# Minibinder variants against a Thalassomonas endonuclease/exonuclease/phosphatase family protein

Target sequence: MPKAFSVLSWNIEHLKGKRPDRLFRIVNTIKFENPDIFALYEVEGKTVYNSLLNELPGYSFHITEGPQTQEILVAVKHKFTAFFSQRVEFKSSFSRLRPGAMLSVRIEGQDYSLMFLHLKSQSTPIGLGVRDVQFASIYKLKRKLDKLAGNKQKANFIVLGDFNTMGMNYSGKKYDIPASAELARMDNYIRRRSVAMRRLSKTCPNTWSNGSGSSYPPADLDQVLVAKHLKTRLWHNKLPVNEKDPRFNSGQAEVDIRGWVDQATIEEQDKWIENYSDHCYLYFEVTKPAT

Starting binder: MSLRERRFERFLDALRELLDVEVRVLPGVRRFSASGPLPDGLQVSFSASLSDPPRVTGTVRRGDGPVVPIEISLDDDAEELYRRVKEAYRRAR

Computed backbone of the complex, before any changes:
């Protein structure tokens, strides 16, 4: 099925202007992947923004504006007309949290709304609770967009980024909520007819790793939600060298996870994480609707 | 809706017309930016914030050329904005 557009989404772990080596590596990755739209999370300061503008002249850039040092940067190829707005409800009344970064773009006569999120972290009760409120804001926004699209077609809505879906640890472990349960709860809400969305499968579920020396296992933090009617290209599943479950290397998925998952050895994984990010980047292609 | 909010919404409508799109933006937007192509290979980018007074910035470039700031009036319609874009680019040559 022909591509409508490609998207790259990457939490770049506190990218600052004082790390020109990492900035160079990130720029080269984006040039190689050549996405139509990309988002970077944890972008820190105007120096990084200006460097990206100069190094990637084929893109128009949009960035969240707040008192925090960690912003969401969204880029779109010049040929596309785009509107970018910030959704304050995703801060959930916390000044330190990011707004939802919303890009409205017109591609080949179709309107798409992409929302890029960097949600509340932590596996505490407050962390889980704030994320649950942020998820509810996604469901509410989808219903609003569908109303604006009218009765004939649901909105072309895509929500993606670092959801920090790490579950909850609670005193004594009796009441712990695993990350899979947090995701299952979200899946239940988005598939309801009033929301009509689905969560895309990934070629590797785990998107985050703190390396082989960490006591924290890899985690399923980055997600892509799409309006149910949208279709995507499929990619072969991957088996990262640090993954023991052979089912990861079978079948296909809708989002290709790239980065430390592609490294041939544990040592190469750790080096990639140190030199690029603790997150892999997400790459996917939305296909044109059937005629 | 206040005078400041009406002026801001009018400017948003001028940008939509300039960029020749029907992209809908949800009501109550307090900050936005927009970008897109114009004739003759020009690329524009605008950023606006609903403050007191409202703030707006804009830039234009052609291909890989330098990014040039645009002098903007919030009361410009799309035709006046286009003239300002072209004037900014001409001055930078």
């Amino acid at each position: 099925m022909p591509k409508a557009f490609s998207v790259l989404s990457w939490n770049i772990e506190h990218l600052k202007g004082k790390r020109p080596d990492r900035l160079f590596r990130i720029v080269n990755t984006i040039k190689f992947e050549n996405p139509d739209i990309f988002a970077l999370y944890e972008v820190e300061g105007k120096t990084v923004y200006n460097s990206l503008l100069n190094e990637l002249p084929g893109y128009s850039f949009h960035i969240t504006e707040g008192p925090q040092t960690q912003e969401i940067l969204v880029a779109v190829k010049h040929k596309f007309t785009a509107f970018f707005s910030q959704r304050v409800e995703f801060k959930s009344s916390f000044s330190r949290l990011r707004p939802g970064a919303m890009l409205s773009v017109r591609i080949e006569g179709q309107d798409y709304s992409l929302m890029f999120l960097h949600l509340k972290s932590q596996s505490t009760p407050i962390g889980l609770g704030v994320r649950d409120v942020q998820f509810a804001s996604i469901y509410k926004l989808k219903r609003k967009l569908d109303k604006l699209a009218g009765n004939k077609q649901k909105a072309n809505f895509i929500v993606l980024g670092d959801f920090n879906t790490m579950g909850m640890n609670y005193s004594g472990k009796k009441y712990d909520i695993p990350a899979s349960a947090e995701l299952a709860r979200m899946d239940n809400y988005i598939r309801r007819r009033s929301v009509a969305m689905r969560r895309l499968s990934k070629t590797c579920p785990n998107t985050w790793s703190n390396g082989s020396g960490s006591s924290y296992p890899p985690a399923d933090l980055d997600q892509v939600l799409v309006a149910k009617h949208l279709k995507t290209r499929l990619w072969h599943n991957k088996l990262p060298v640090n993954e023991k479950d052979p089912r990861f290397n079978s079948g296909q998925a809708e989002v290709d996870i790239r980065g430390w998952v592609d490294q041939a050895t544990i040592e190469e994984q750790d080096k990639w994480i140190e030199n690029y990010s603790d997150h892999c980047y997400l790459y996917f292609e939305v296909t044109k609707p059937a005629t | 809706m206040s005078l400041r909010e009406r002026r801001f919404e009018r400017f948003l409508d001028a940008l939509r017309e300039l960029l020749d799109v029907e992209v809908r933006v949800l009501p109550g937007v307090r900050r936005f930016s927009a970008s897109g192509p114009l004739p003759d290979g020009l690329q524009v980018s605008f950023s606006a914030s609903l403050s007191d007074p409202p703030r707006v910035t804009g830039t234009v470039r052609r291909g890989d050329g330098p990014v040039v700031p645009i002098e903007i009036s919030l009361d410009d319609d799309a035709e006046e904005l286009y003239r300002r874009v072209k004037e900014a680019y001409r001055r930078a040559r």

All structures and outcomes described here came from computed predictions, not from measurements.

## The paired strand and the first helix

The first variant was R31V/S33A, in the binder's first strand. Arg31 had rested against target Glu65, while Ser33 had hydrogen-bonded to target His62 and paired its backbone with target Phe84. Predicted affinity fell sharply, and the starting design remained the running best. Val31 still touched Glu65 and Ala33 kept the backbone pairing, but His62 lost its hydrogen bonds to binder positions 33 and 35. Removing the serine hydroxyl was a likely cause, although the two mutations were not tested separately.

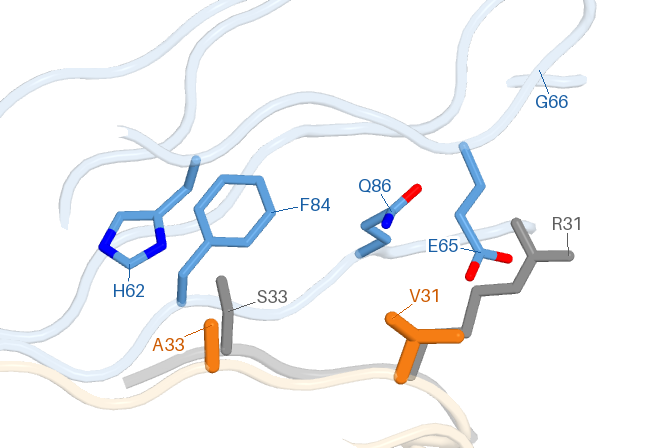
R31V/S33A near target His62, Glu65 and Phe84, with old side chains in gray, new ones in orange and target residues in blue. Here and below, any dashes link polar atoms that lie close in one sampled model; the text goes by what most predictions agree on, which may be fewer bonds.

S35E/R61H changed binder Ser35, which had hydrogen-bonded to target His62 and paired with the backbone of target Ala82, and binder Arg61, which had leaned on target Pro57. The pair was predicted to weaken binding greatly and was dropped. The binder could no longer be placed reliably. Glutamate may have been too long for the serine's site, but a cost from His61 could not be excluded.

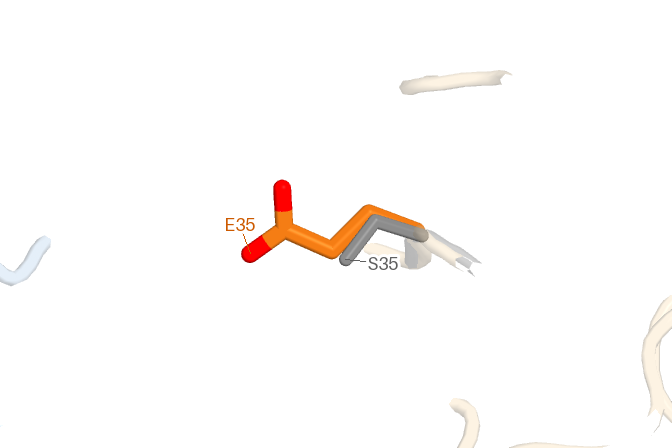
S35E, with the previous binder superposed on the variant's pose.

In L19R/G63A, Leu19 of the binder's first helix had lain against target Thr81, and loop residue Gly63 had only grazed target Pro57. Predicted binding was reduced, so neither mutation was kept. Both new residues retained those partners, but binder Arg16 and Ala34 lost contact with target Phe83. A charge at position 19 may have disturbed the nearby nonpolar packing, though the glycine mutation could also have contributed.

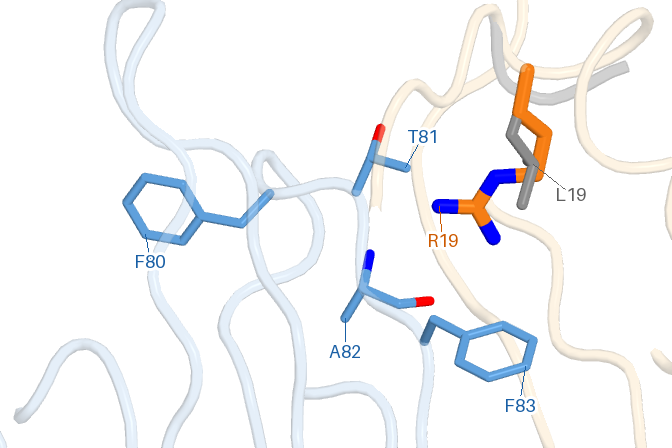
L19R beside target Phe80, Thr81, Ala82 and Phe83.

## The sheet near target Phe84 and His62

F32R replaced a first-strand residue of the binder that had made only glancing contact with target Phe84 and Ser85. It was inferior by the score and was discarded. Arg32 touched the same residues just as lightly, while binder Leu12 came away from target Phe83. The ring may have mattered indirectly, by helping to position the binder's helix.

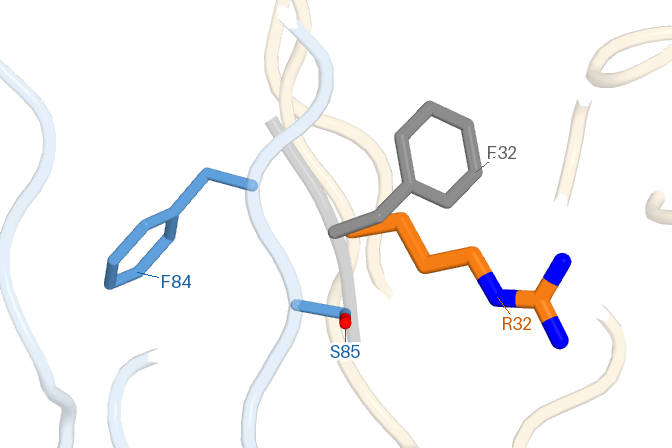
F32R next to target Phe84 and Ser85.

S45L altered the binder's second strand, where Ser45 had scarcely reached target Phe61. Predicted affinity rose, and this variant became the running best. Leu45 settled against target His62. The longer, nonpolar side chain probably covered part of the histidine ring that serine could not reach.

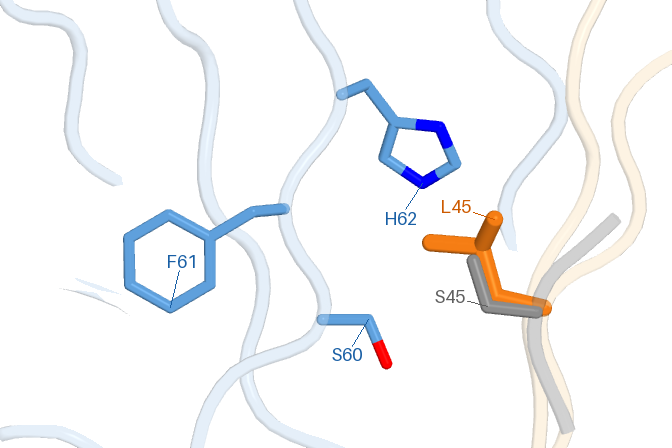
S45L with target Ser60, Phe61 and His62.

## The loops and neighboring strands

V23M/L26I lay in the loop after the binder's first helix. In the running best, Val23 had touched target Phe83 and Leu26 had touched target Arg87. Predicted binding was essentially unchanged, and the pair was not adopted. Met23 spread across target Thr81 to Phe83 and Ser104 to Arg106, while Ile26 met target Arg87, Leu141 and Leu145. The contacts did not explain why this wider coverage brought no gain.

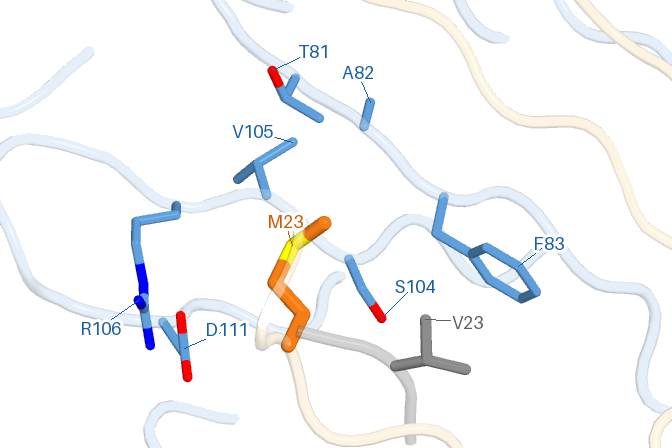
V23M among target Thr81, Phe83, Ser104 and Arg106.

A34Q/S35M/D64L combined three binder mutations. Ala34 had brushed target His62, Ala82 and Phe83, Ser35 had hydrogen-bonded to His62 and the Ala82 backbone, and Asp64 had rested on target Pro57. The variant was expected to reduce affinity severely and was set aside. No dependable binding arrangement emerged. As with S35E/R61H, a long side chain had replaced Ser35, which suggested a need for a small polar residue there without proving it.

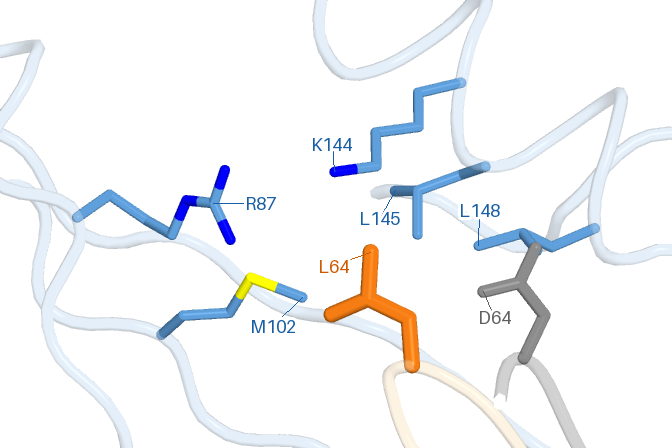
D64L with target Arg87, Met102, Lys144, Leu145 and Leu148, the previous binder superposed on the variant's pose.

In E22Q/R61F, binder Glu22 had formed a salt bridge with target Arg106. Binder Arg61 had hydrogen-bonded to the backbone of target Leu53 and touched target Pro57. Predicted affinity fell, and the running best stood. Gln22 only skimmed target Arg106 and Asp111, Phe61 lay against target His78 instead, and binder Asp64 left Pro57. Either lost polar interaction could have accounted for the decline.

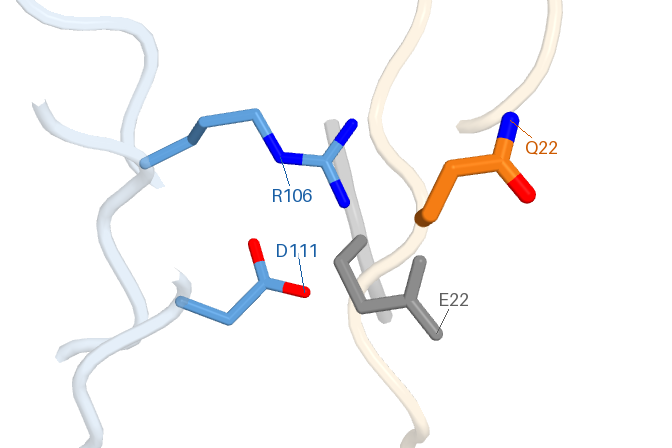
E22Q near target Arg106 and Asp111.

## Around target Glu65 and Thr81

R31F replaced the binder arginine that had lain against target Glu65 and formed a salt bridge with it. Predicted affinity stayed about level, so Arg31 was retained. Phe31 contacted target Glu65, Phe84 and Gln86. Elsewhere, binder Arg55 formed a salt bridge with Glu65, and binder Leu26 reached target Leu148. These gains plausibly offset the loss of the original charge pair.

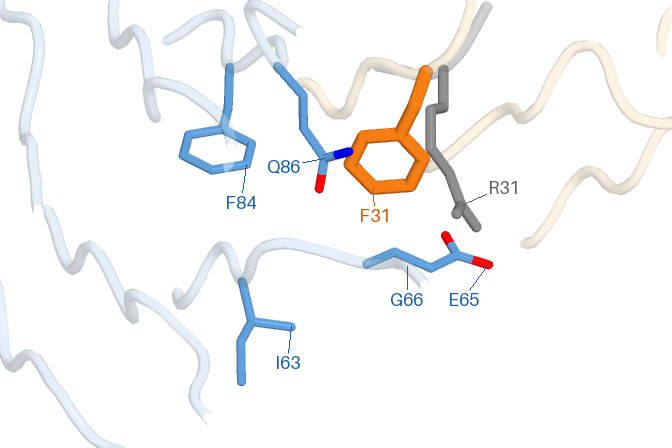
R31F among target Glu65, Phe84 and Gln86.

L19S changed only the binder's helix leucine that had sat against target Thr81. It was predicted to weaken binding drastically and was not kept. The binder had no trustworthy placement on the target. Together with L19R/G63A, this suggested that position 19 needed nonpolar bulk, which arginine's long aliphatic stem could partly supply and serine could not.

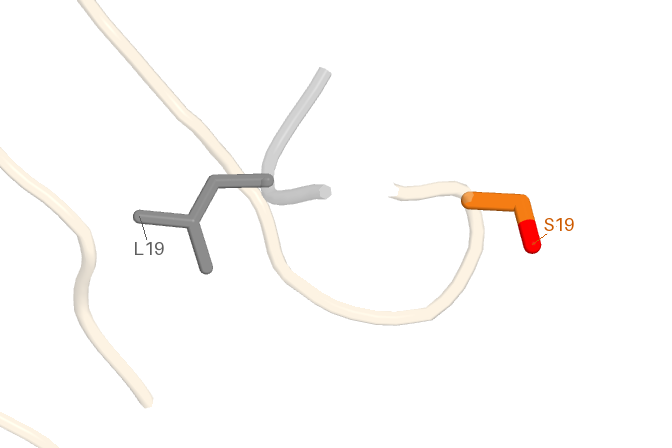
L19S, with the previous binder overlaid on the variant's pose.

R31Y/P37S altered binder Arg31, the salt-bridge partner of target Glu65, and binder Pro37, which had rested on target Lys79. Predicted binding was about the same, and neither mutation was carried forward. Tyr31 met target Glu65, Phe84 and Gln86, as phenylalanine had, and Ser37 hydrogen-bonded to the backbone of target His78. Each site appeared to have traded one interaction for another of similar value.

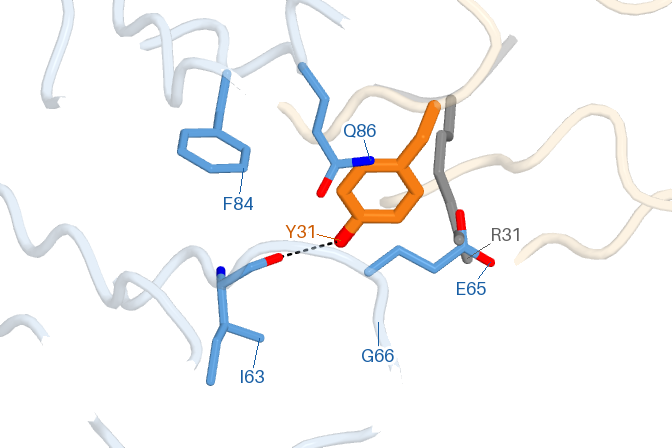
R31Y beside target Glu65, Phe84 and Gln86.

## The surface around target Phe83 and Ser104

In R24I/A34I/I72V, binder Arg24 had lightly touched target Ser104, Asp111, Leu148 and Ala149. Binder Ala34 had grazed target His62, Ala82 and Phe83, and binder Ile72 had made no lasting target contact. The combination was expected to enhance affinity and joined S45L in the running best. Ile34 packed against Phe83, while Ile24 stayed marginal and Val72 had no consistent target partner. Better nonpolar cover of the Phe83 ring was the likeliest explanation, but no mutation was tested alone.

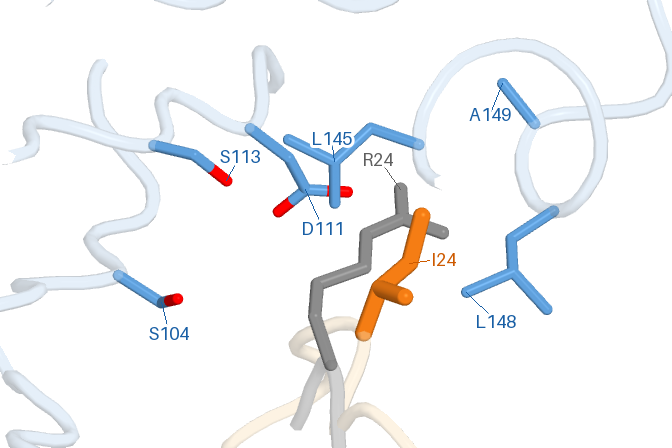
R24I near target Ser104, Asp111, Leu148 and Ala149.

I34V/P37S/L45S changed three binder residues that had rested on target Phe83, Lys79 and His62, respectively. Predicted binding was reduced, and the variant was dropped. Val34 still contacted Phe83 and Ser37 again bonded to the backbone of target His78, but Ser45 hardly reached target Phe61 and His62. Losing Leu45 was the probable cause, given its earlier benefit alone, although the smaller residue at position 34 may have added to the cost.

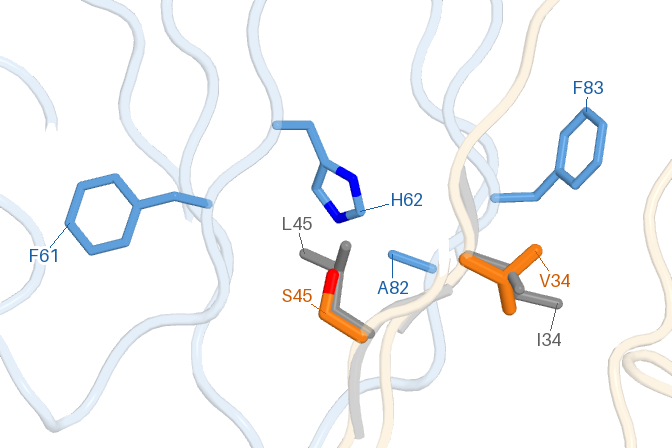
I34V/L45S with target Phe61, His62, Ala82 and Phe83.

R16K/V21F changed binder Arg16, which by then had no persistent target contact, and binder Val21, a loop residue against target Thr81. The pair was predicted to strengthen binding and became the running best. Lys16 likewise had no steady partner, whereas Phe21 extended over target Thr81, Ala82, Phe83 and Ser104. The ring probably filled space that valine had left open, though its effect was not separated from that of R16K.

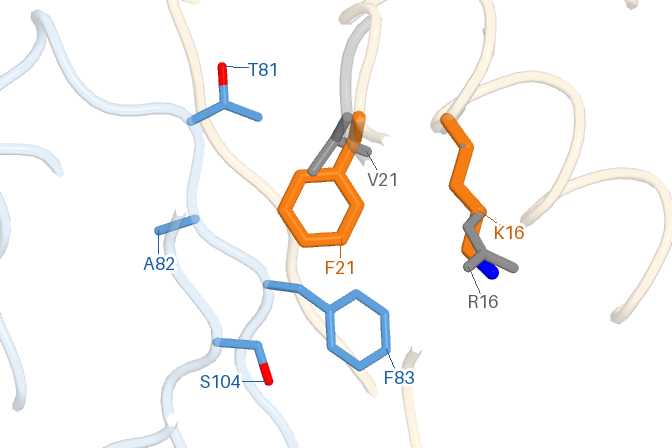
R16K/V21F, shown with target Thr81, Ala82, Phe83 and Ser104.

## The whole interface

The overall best design carried R16K/V21F/R24I/A34I/S45L/I72V. It was far superior to the start by the score, and its interface was predicted with confidence.

Final binder: MSLRERRFERFLDALKELLDFEVIVLPGVRRFSISGPLPDGLQVLFSASLSDPPRVTGTVRRGDGPVVPIEVSLDDDAEELYRRVKEAYRRAR

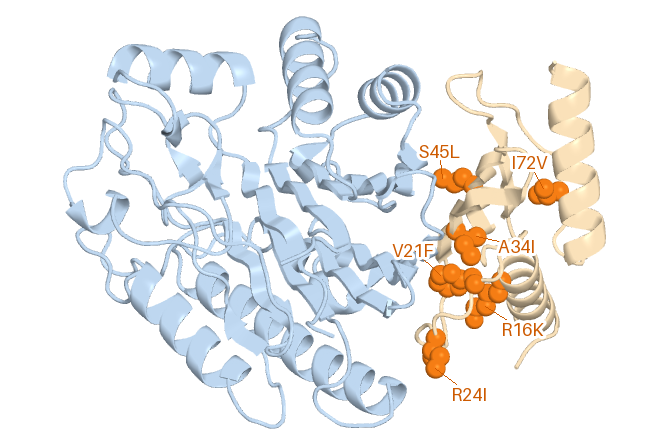
The final complex, with the target in pale blue, the binder in pale orange and side chains that differ from the start as orange spheres.

The predictions favored a binder strand paired with the backbone of target Ala82 and Phe84, with binder Ser33 and Ser35 hydrogen-bonding to target His62. Around this core they favored sizeable nonpolar binder side chains: Leu19 on target Thr81, Phe21 and Ile34 on target Phe83, and Leu45 on target His62. Single mutations supported the two leucines, while the evidence for Phe21 and Ile34 came from combinations.

At the edges, the predictions favored keeping binder Glu22 opposite target Arg106 and binder Arg61 at the backbone of target Leu53, although neither was changed alone. Binder position 31 accepted arginine, phenylalanine or tyrosine. The changes to avoid were polar or charged residues at binder position 19, arginine in place of Phe32 and, judging from combined mutations, replacement of Ser33 or Ser35. Touching more of the target did not by itself raise predicted affinity.